Changing a minibinder against a bacterial response regulator

The target is a response regulator from a Cyclobacteriaceae bacterium.

Target sequence: MSKVLLVDDEEDICILLSQILAKEGFETTYVLNLEDARERLSTERYDSAFIDLNLPDGIGSQLIPLIKEKDSDTKVIVISAFDSGLAKASKEGADYLIKKPFSRSIVLSALNDLDLR

Starting 70-residue binder: MSREEEYERLLEELRRLIREARERGVTPELARKAEDVKARIREVMGPGFTTQLMLHWEFLLEEYLERARQ

Structure prediction before any mutation:
């Protein structure tokens, strides 16, 4: 079963993503800040990660090198309300970009485009 | 009440309805209330206005309707 890490300080978004992804057969874990994400990544490998850029303790794109160093095949999907953040995340190694607000169809498109379903 | 204050109040009501739907399931009455809140948000913010909570609610409603057909 594919494992997904969800990183967003808005728990409602983590819950929504968890519900969408569970319907698609993914095992999800979510954390609400950068420090907890670093801790999870220190102990576990994921097949993909959905990361919000604006976290209470820092910029979520800081996780990209940590994720890729652990497993360069892990797909990183960056989510942001801001076009400028998305453009920057692409340059920093994000594999896919999602603008908030997003629907289920956008999440499914990302999974298809990345060959994760 | 200012536009921003009314919008925030409506968002909190929608969040509460979403939480209730997750914990106890969607019912016709809950759906009617949530759709009313969505409509009132659009009255305040404009037709076509969409927020993440609205899309979360729409996901829950679609799941409920799919189950009702099975």

Every structure and binding effect described here is a computational prediction, not a measurement.

Problem. Is the binder mutant R15Q+H56F+F59L+L60Y predicted to bind less well than the starting design?

Solution. Yes, less well, and it cannot be placed reliably on the target. Binder R15, in helix 1, had a salt bridge to target D12. In helix 3, H56 hydrogen-bonded to target Q19, F59 covered target L16, Q19, I20 and R104, and L60 only grazed Q19. Lost charge, hydrogen bonding or ring surface could each be responsible. The start remains the working design.

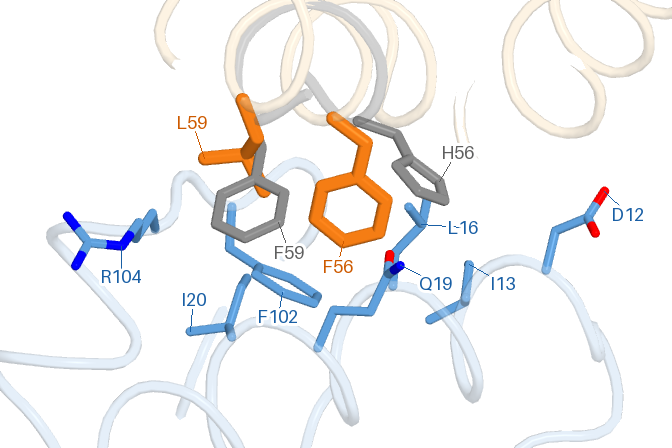
H56F and F59L near target L16, Q19 and I20, with old side chains gray, new ones orange and target residues blue. Each close-up shows one of several predicted models, with close polar atoms joined by dashes; a bond that most other predictions lack is treated as absent in the text.

Problem. Is R15H+L53F+F59Y+E63A expected to retain less affinity than the working design?

Solution. Yes, it is expected to retain less, with no dependable binding position. Binder R15 and E63 (helix 3) paired with target D12 and K23, and mostly neutral histidine and alanine are poor substitutes. The rings introduced at 53, beside target D12, and at 59 cannot be judged separately.

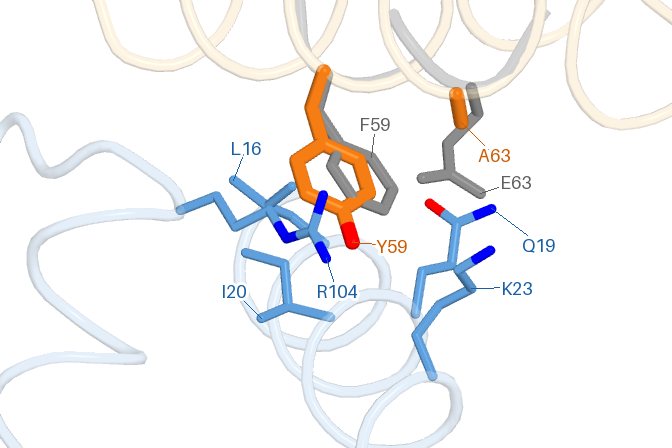
F59Y and E63A, overlaid on the earlier pose, near target L16, Q19 and K23.

Problem. Would L55P+H56Y tighten or loosen the predicted grip?

Solution. Loosen it, leaving the modelled arrangement uncertain. Binder L55 rested against P101 and F102 in a target loop, while H56 touched target L16 and Q19. Proline lacks a backbone NH and may distort helix 3, though this pair alone cannot assign blame.

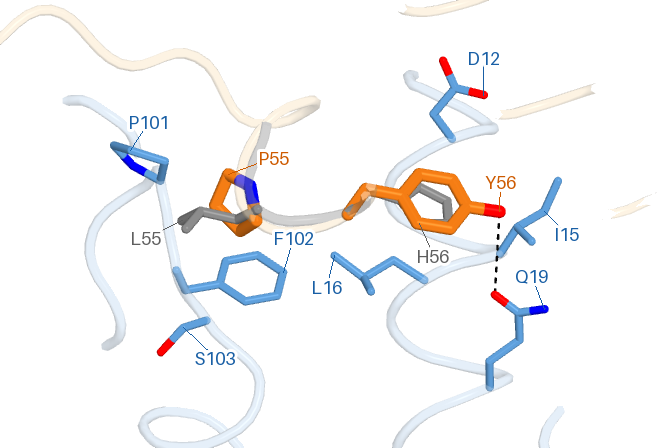
L55P and H56Y near target L16, Q19, P101 and F102.

Problem. Predict the outcome of R22I on complex formation.

Solution. Complex formation is predicted to be favoured. In binder helix 1, arginine lay against target I15, whereas isoleucine meets target Q19. A compact, less flexible side chain may settle more easily here, but the contacts offer no clear reason. This mutant becomes the working design.

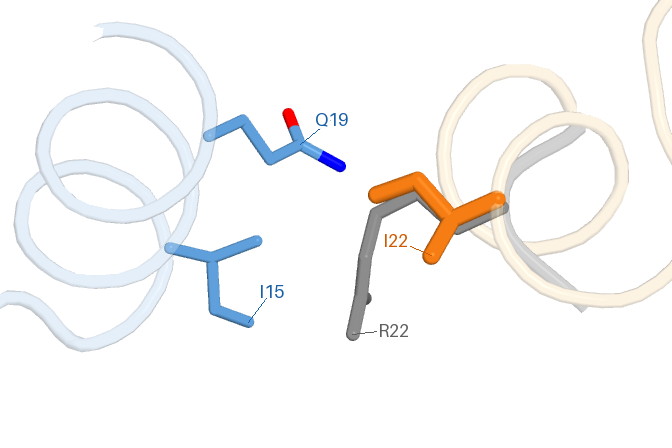
R22I beside target I15 and Q19.

Problem. Is I22M+T50V+Q52L+H56I predicted to bind less well than the working design?

Solution. Yes, far less well, with no trustworthy placement. Binder Q52, in helix 3, touched target I13, P101 and F102 and hydrogen-bonded to the F102 backbone. Leucine cannot make that bond, nor can isoleucine replace the one from H56 to target Q19. These losses may matter more than the changes at 22 and loop position 50.

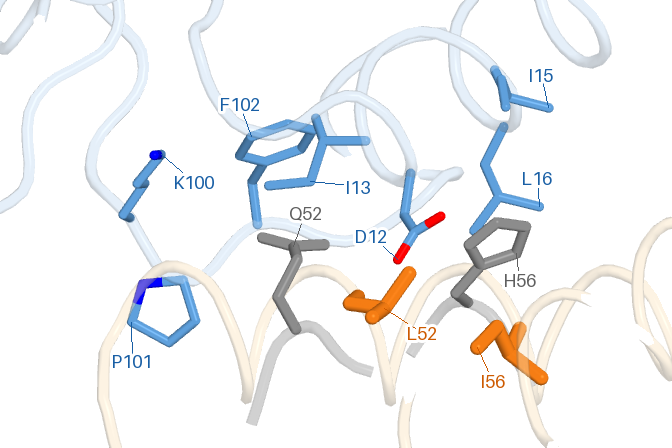
Q52L and H56I near target I13, L16 and F102.

Problem. Is R15H+Q52M+H56F+E63Y expected to retain less affinity?

Solution. Yes, far less is expected, and its position is unresolved. The replaced residues supplied salt bridges to target D12 and K23 and hydrogen bonds to target F102 and Q19. Neutral bulk apparently cannot stand in for all these polar links.

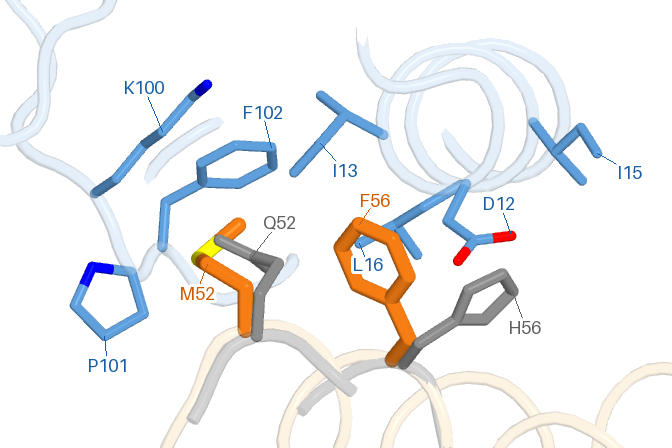
Q52M and H56F, overlaid on the earlier pose, near target I13, L16 and F102.

Problem. Would R15T tighten or loosen the predicted grip?

Solution. Loosen it greatly, and no reliable complex emerges. Threonine is short and uncharged, so it cannot reproduce the salt bridge to target D12. This lone change suggests that the working design depends on binder R15.

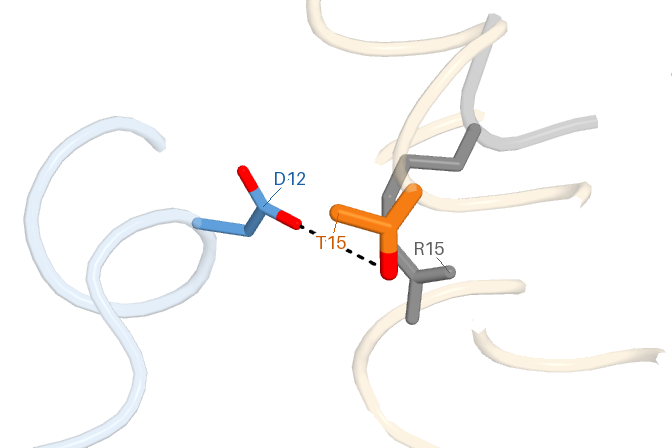
R15T beside target D12.

Problem. Predict the outcome of R15H+T50I+L53V+L60M on complex formation.

Solution. Complex formation is predicted to be strongly disfavoured, with its geometry in doubt. Binder T50, L53 and L60 only brushed target P101, D12 and Q19, respectively. Giving up the R15 salt bridge is the likeliest cause, in line with R15T.

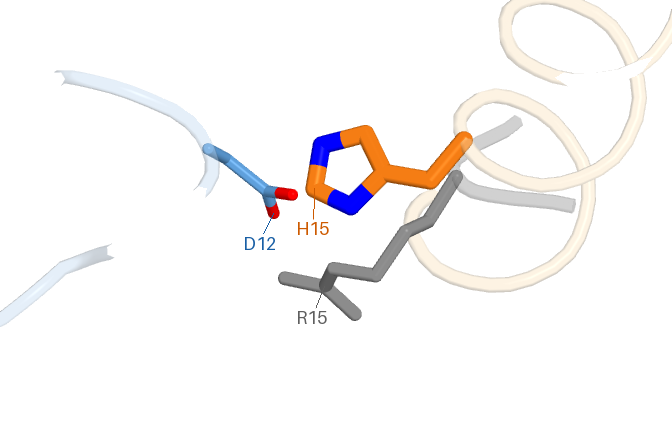
R15H, overlaid on the earlier pose, beside target D12.

Problem. Is Q52D+L55V predicted to bind less well than the working design?

Solution. Yes, far less well, and it finds no convincing fit. Binder Q52 bonded to the target F102 backbone, and L55 lay along target P101, F102 and S103. Both replacements are shorter and less suited to a helix, and aspartate brings charge to a largely nonpolar patch. Either could be costly.

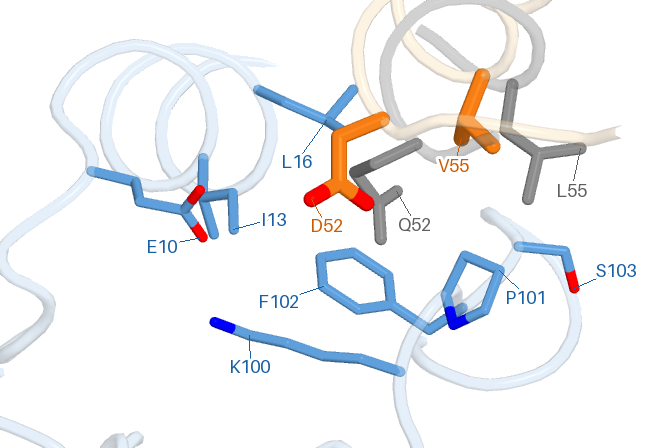
Q52D and L55V near target I13, P101, F102 and S103.

Problem. Is F59Y expected to retain less affinity?

Solution. No, it is expected to retain about the same. The ring still covers target L16, Q19, I20 and R104. Tyrosine adds a hydrogen bond to the Q19 backbone, and binder E62 gains a salt bridge to R104, without evident benefit, perhaps because polar groups must shed water to pair. The working design keeps F59.

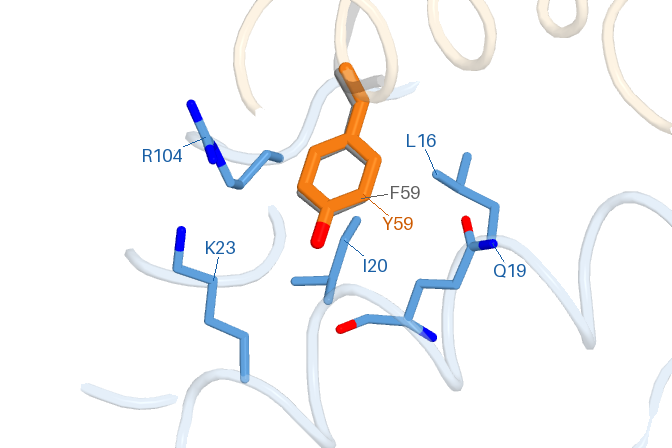
F59Y among target L16, Q19, I20 and R104.

Problem. Would H56Y+F59M tighten or loosen the predicted grip?

Solution. Loosen it sharply, with no secure placement. Binder H56 and F59 both met target L16 and Q19. Tyrosine can still hydrogen-bond, while flexible methionine lacks the flat face of F59. The missing ring is a plausible cause, but is not isolated.

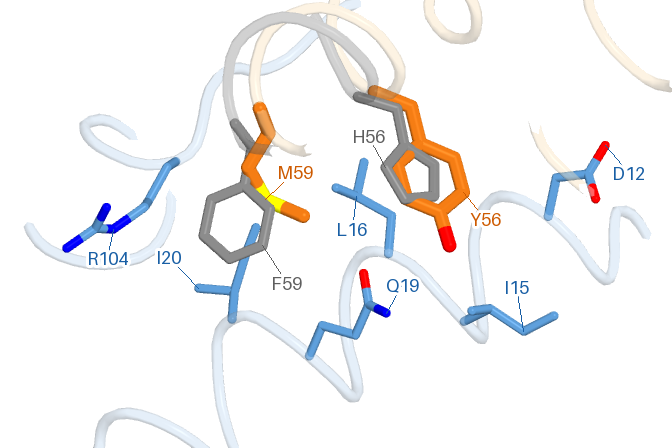
H56Y and F59M near target L16, Q19 and I20.

Problem. Predict the outcome of I22F+Q52N+F59L+E63D on complex formation.

Solution. Complex formation is predicted to be strongly disfavoured, and how the partners would meet is unclear. Asparagine and aspartate keep the old chemistry but may fall short of target F102 and K23. Position 59 also loses its ring and 22 gains one, so the cause is ambiguous.

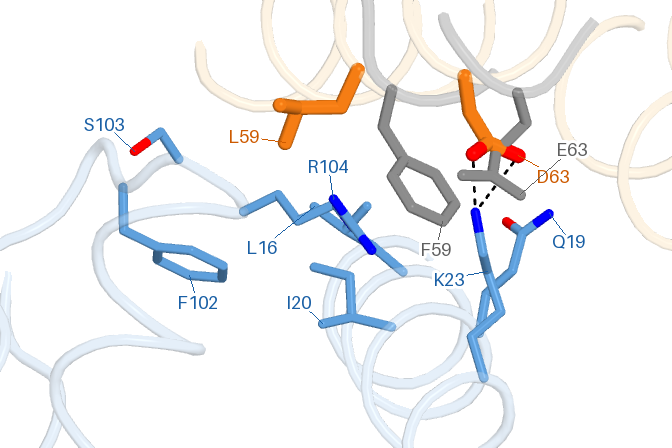
F59L and E63D near target L16, I20 and K23.

Problem. Is I22R+H56Y predicted to bind less well than the working design?

Solution. No, it is predicted to bind better. Restored binder R22 touches target I15 and now forms a salt bridge with target D12. Y56 keeps the contact with target L16 and the hydrogen bond to Q19, and also reaches D12, probably thanks to its larger ring.

This mutant differs from the start only by H56Y, so tyrosine helps when R22 is present. That also points to proline as the trouble in L55P+H56Y. Both changes enter the working design.

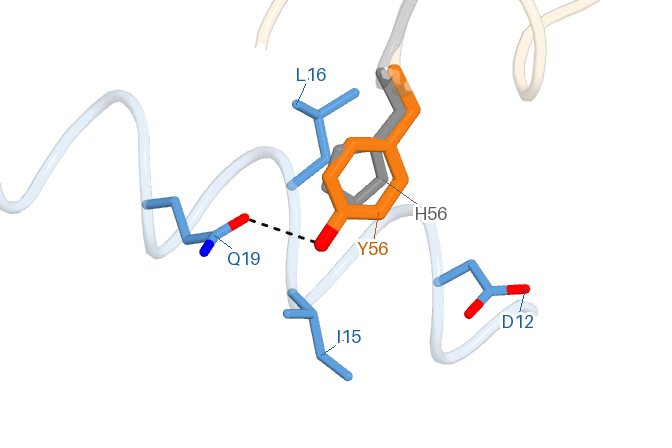
H56Y near target D12, L16 and Q19.

Problem. Is L65E expected to retain less affinity?

Solution. No, about the same is expected. Neither side chain at this helix 3 position makes lasting contact with the target, which may explain the tolerance for charge. L65 stays.

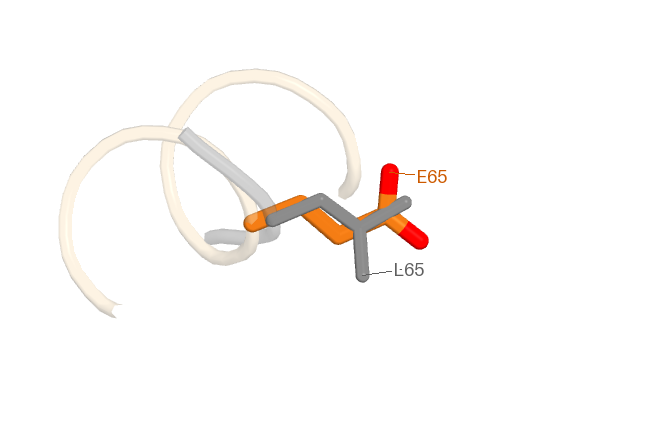
L65E, with no target residue close enough to be drawn.

Problem. Would R22H+T50S+L55F+Y56H tighten or loosen the predicted grip?

Solution. Loosen it greatly. Binder H22 still touches target I15 but loses the salt bridge to D12, H56 makes no hydrogen bond to target Q19, and binder L53 loses its contact with D12. S50 and F55 keep their predecessors' neighbours. The lost links probably contribute, though no single change is isolated.

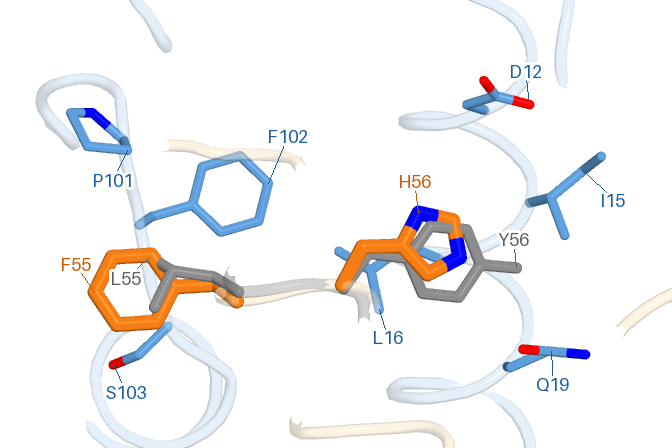
Y56H and L55F near target D12, L16, Q19 and F102.

Problem. Predict the outcome of T50Q on complex formation.

Solution. It is predicted to leave complex formation essentially unaffected. Both polar side chains merely skim target P101 from the binder's loop, so the extra length seems to add little. The working design is unchanged.

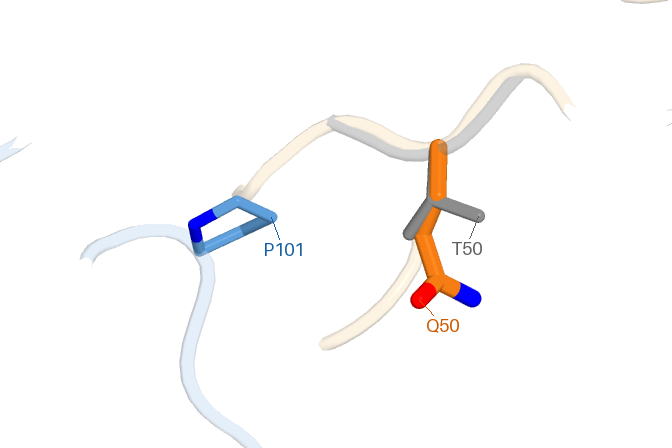
T50Q beside target P101.

Problem. Is F49H+T50Q+T51S+A68M predicted to bind less well than the working design?

Solution. No, it is predicted to bind better. Binder loop positions 50 and 51 still only graze target P101, while 49 in the loop and 68 in helix 3 make no persistent target contact. The contacts do not explain the gain. An effect on the binder's own shape is possible, and T50Q alone made little difference. All four changes are kept.

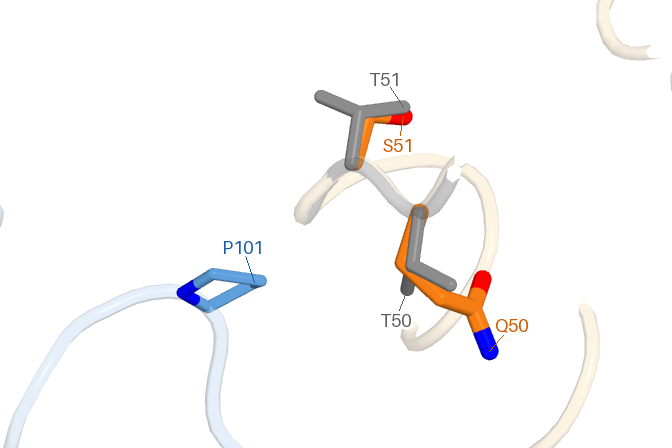
T50Q and T51S beside target P101.

This last mutant is the best overall. It carries F49H+T50Q+T51S+H56Y+A68M and is predicted to bind far better than the start, with a confidently modelled interface.

Final sequence: MSREEEYERLLEELRRLIREARERGVTPELARKAEDVKARIREVMGPGHQSQLMLYWEFLLEEYLERMRQ

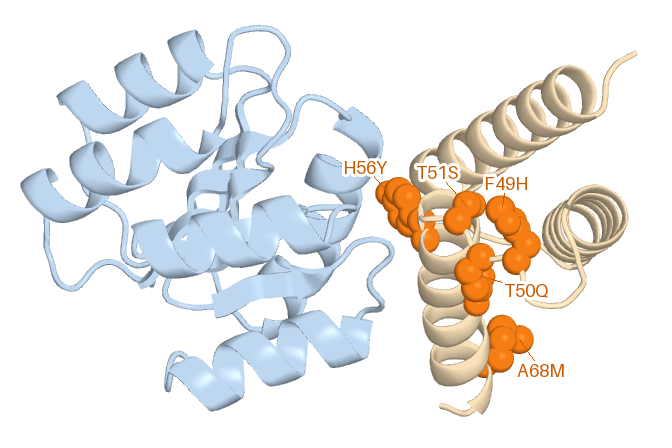
The final complex, with the target pale blue, the binder pale orange and side chains that differ from the start as orange spheres.

For this target, the predictions favour arginine at binder position 15 to pair with target D12. They also favour tyrosine at 56 to cover target D12 and L16 and bond to Q19, accompanied by a second arginine at 22. An aromatic ring at 59, phenylalanine or tyrosine, suits the patch around target L16 and I20.

They also support keeping binder Q52 for the target F102 backbone, L53 beside target D12, L55 against target P101 and F102, and E63 opposite target K23, although these were only changed in combinations. What they disfavour is losing the charge at 15, putting proline at 55, and shortening or stripping several contacting side chains at once.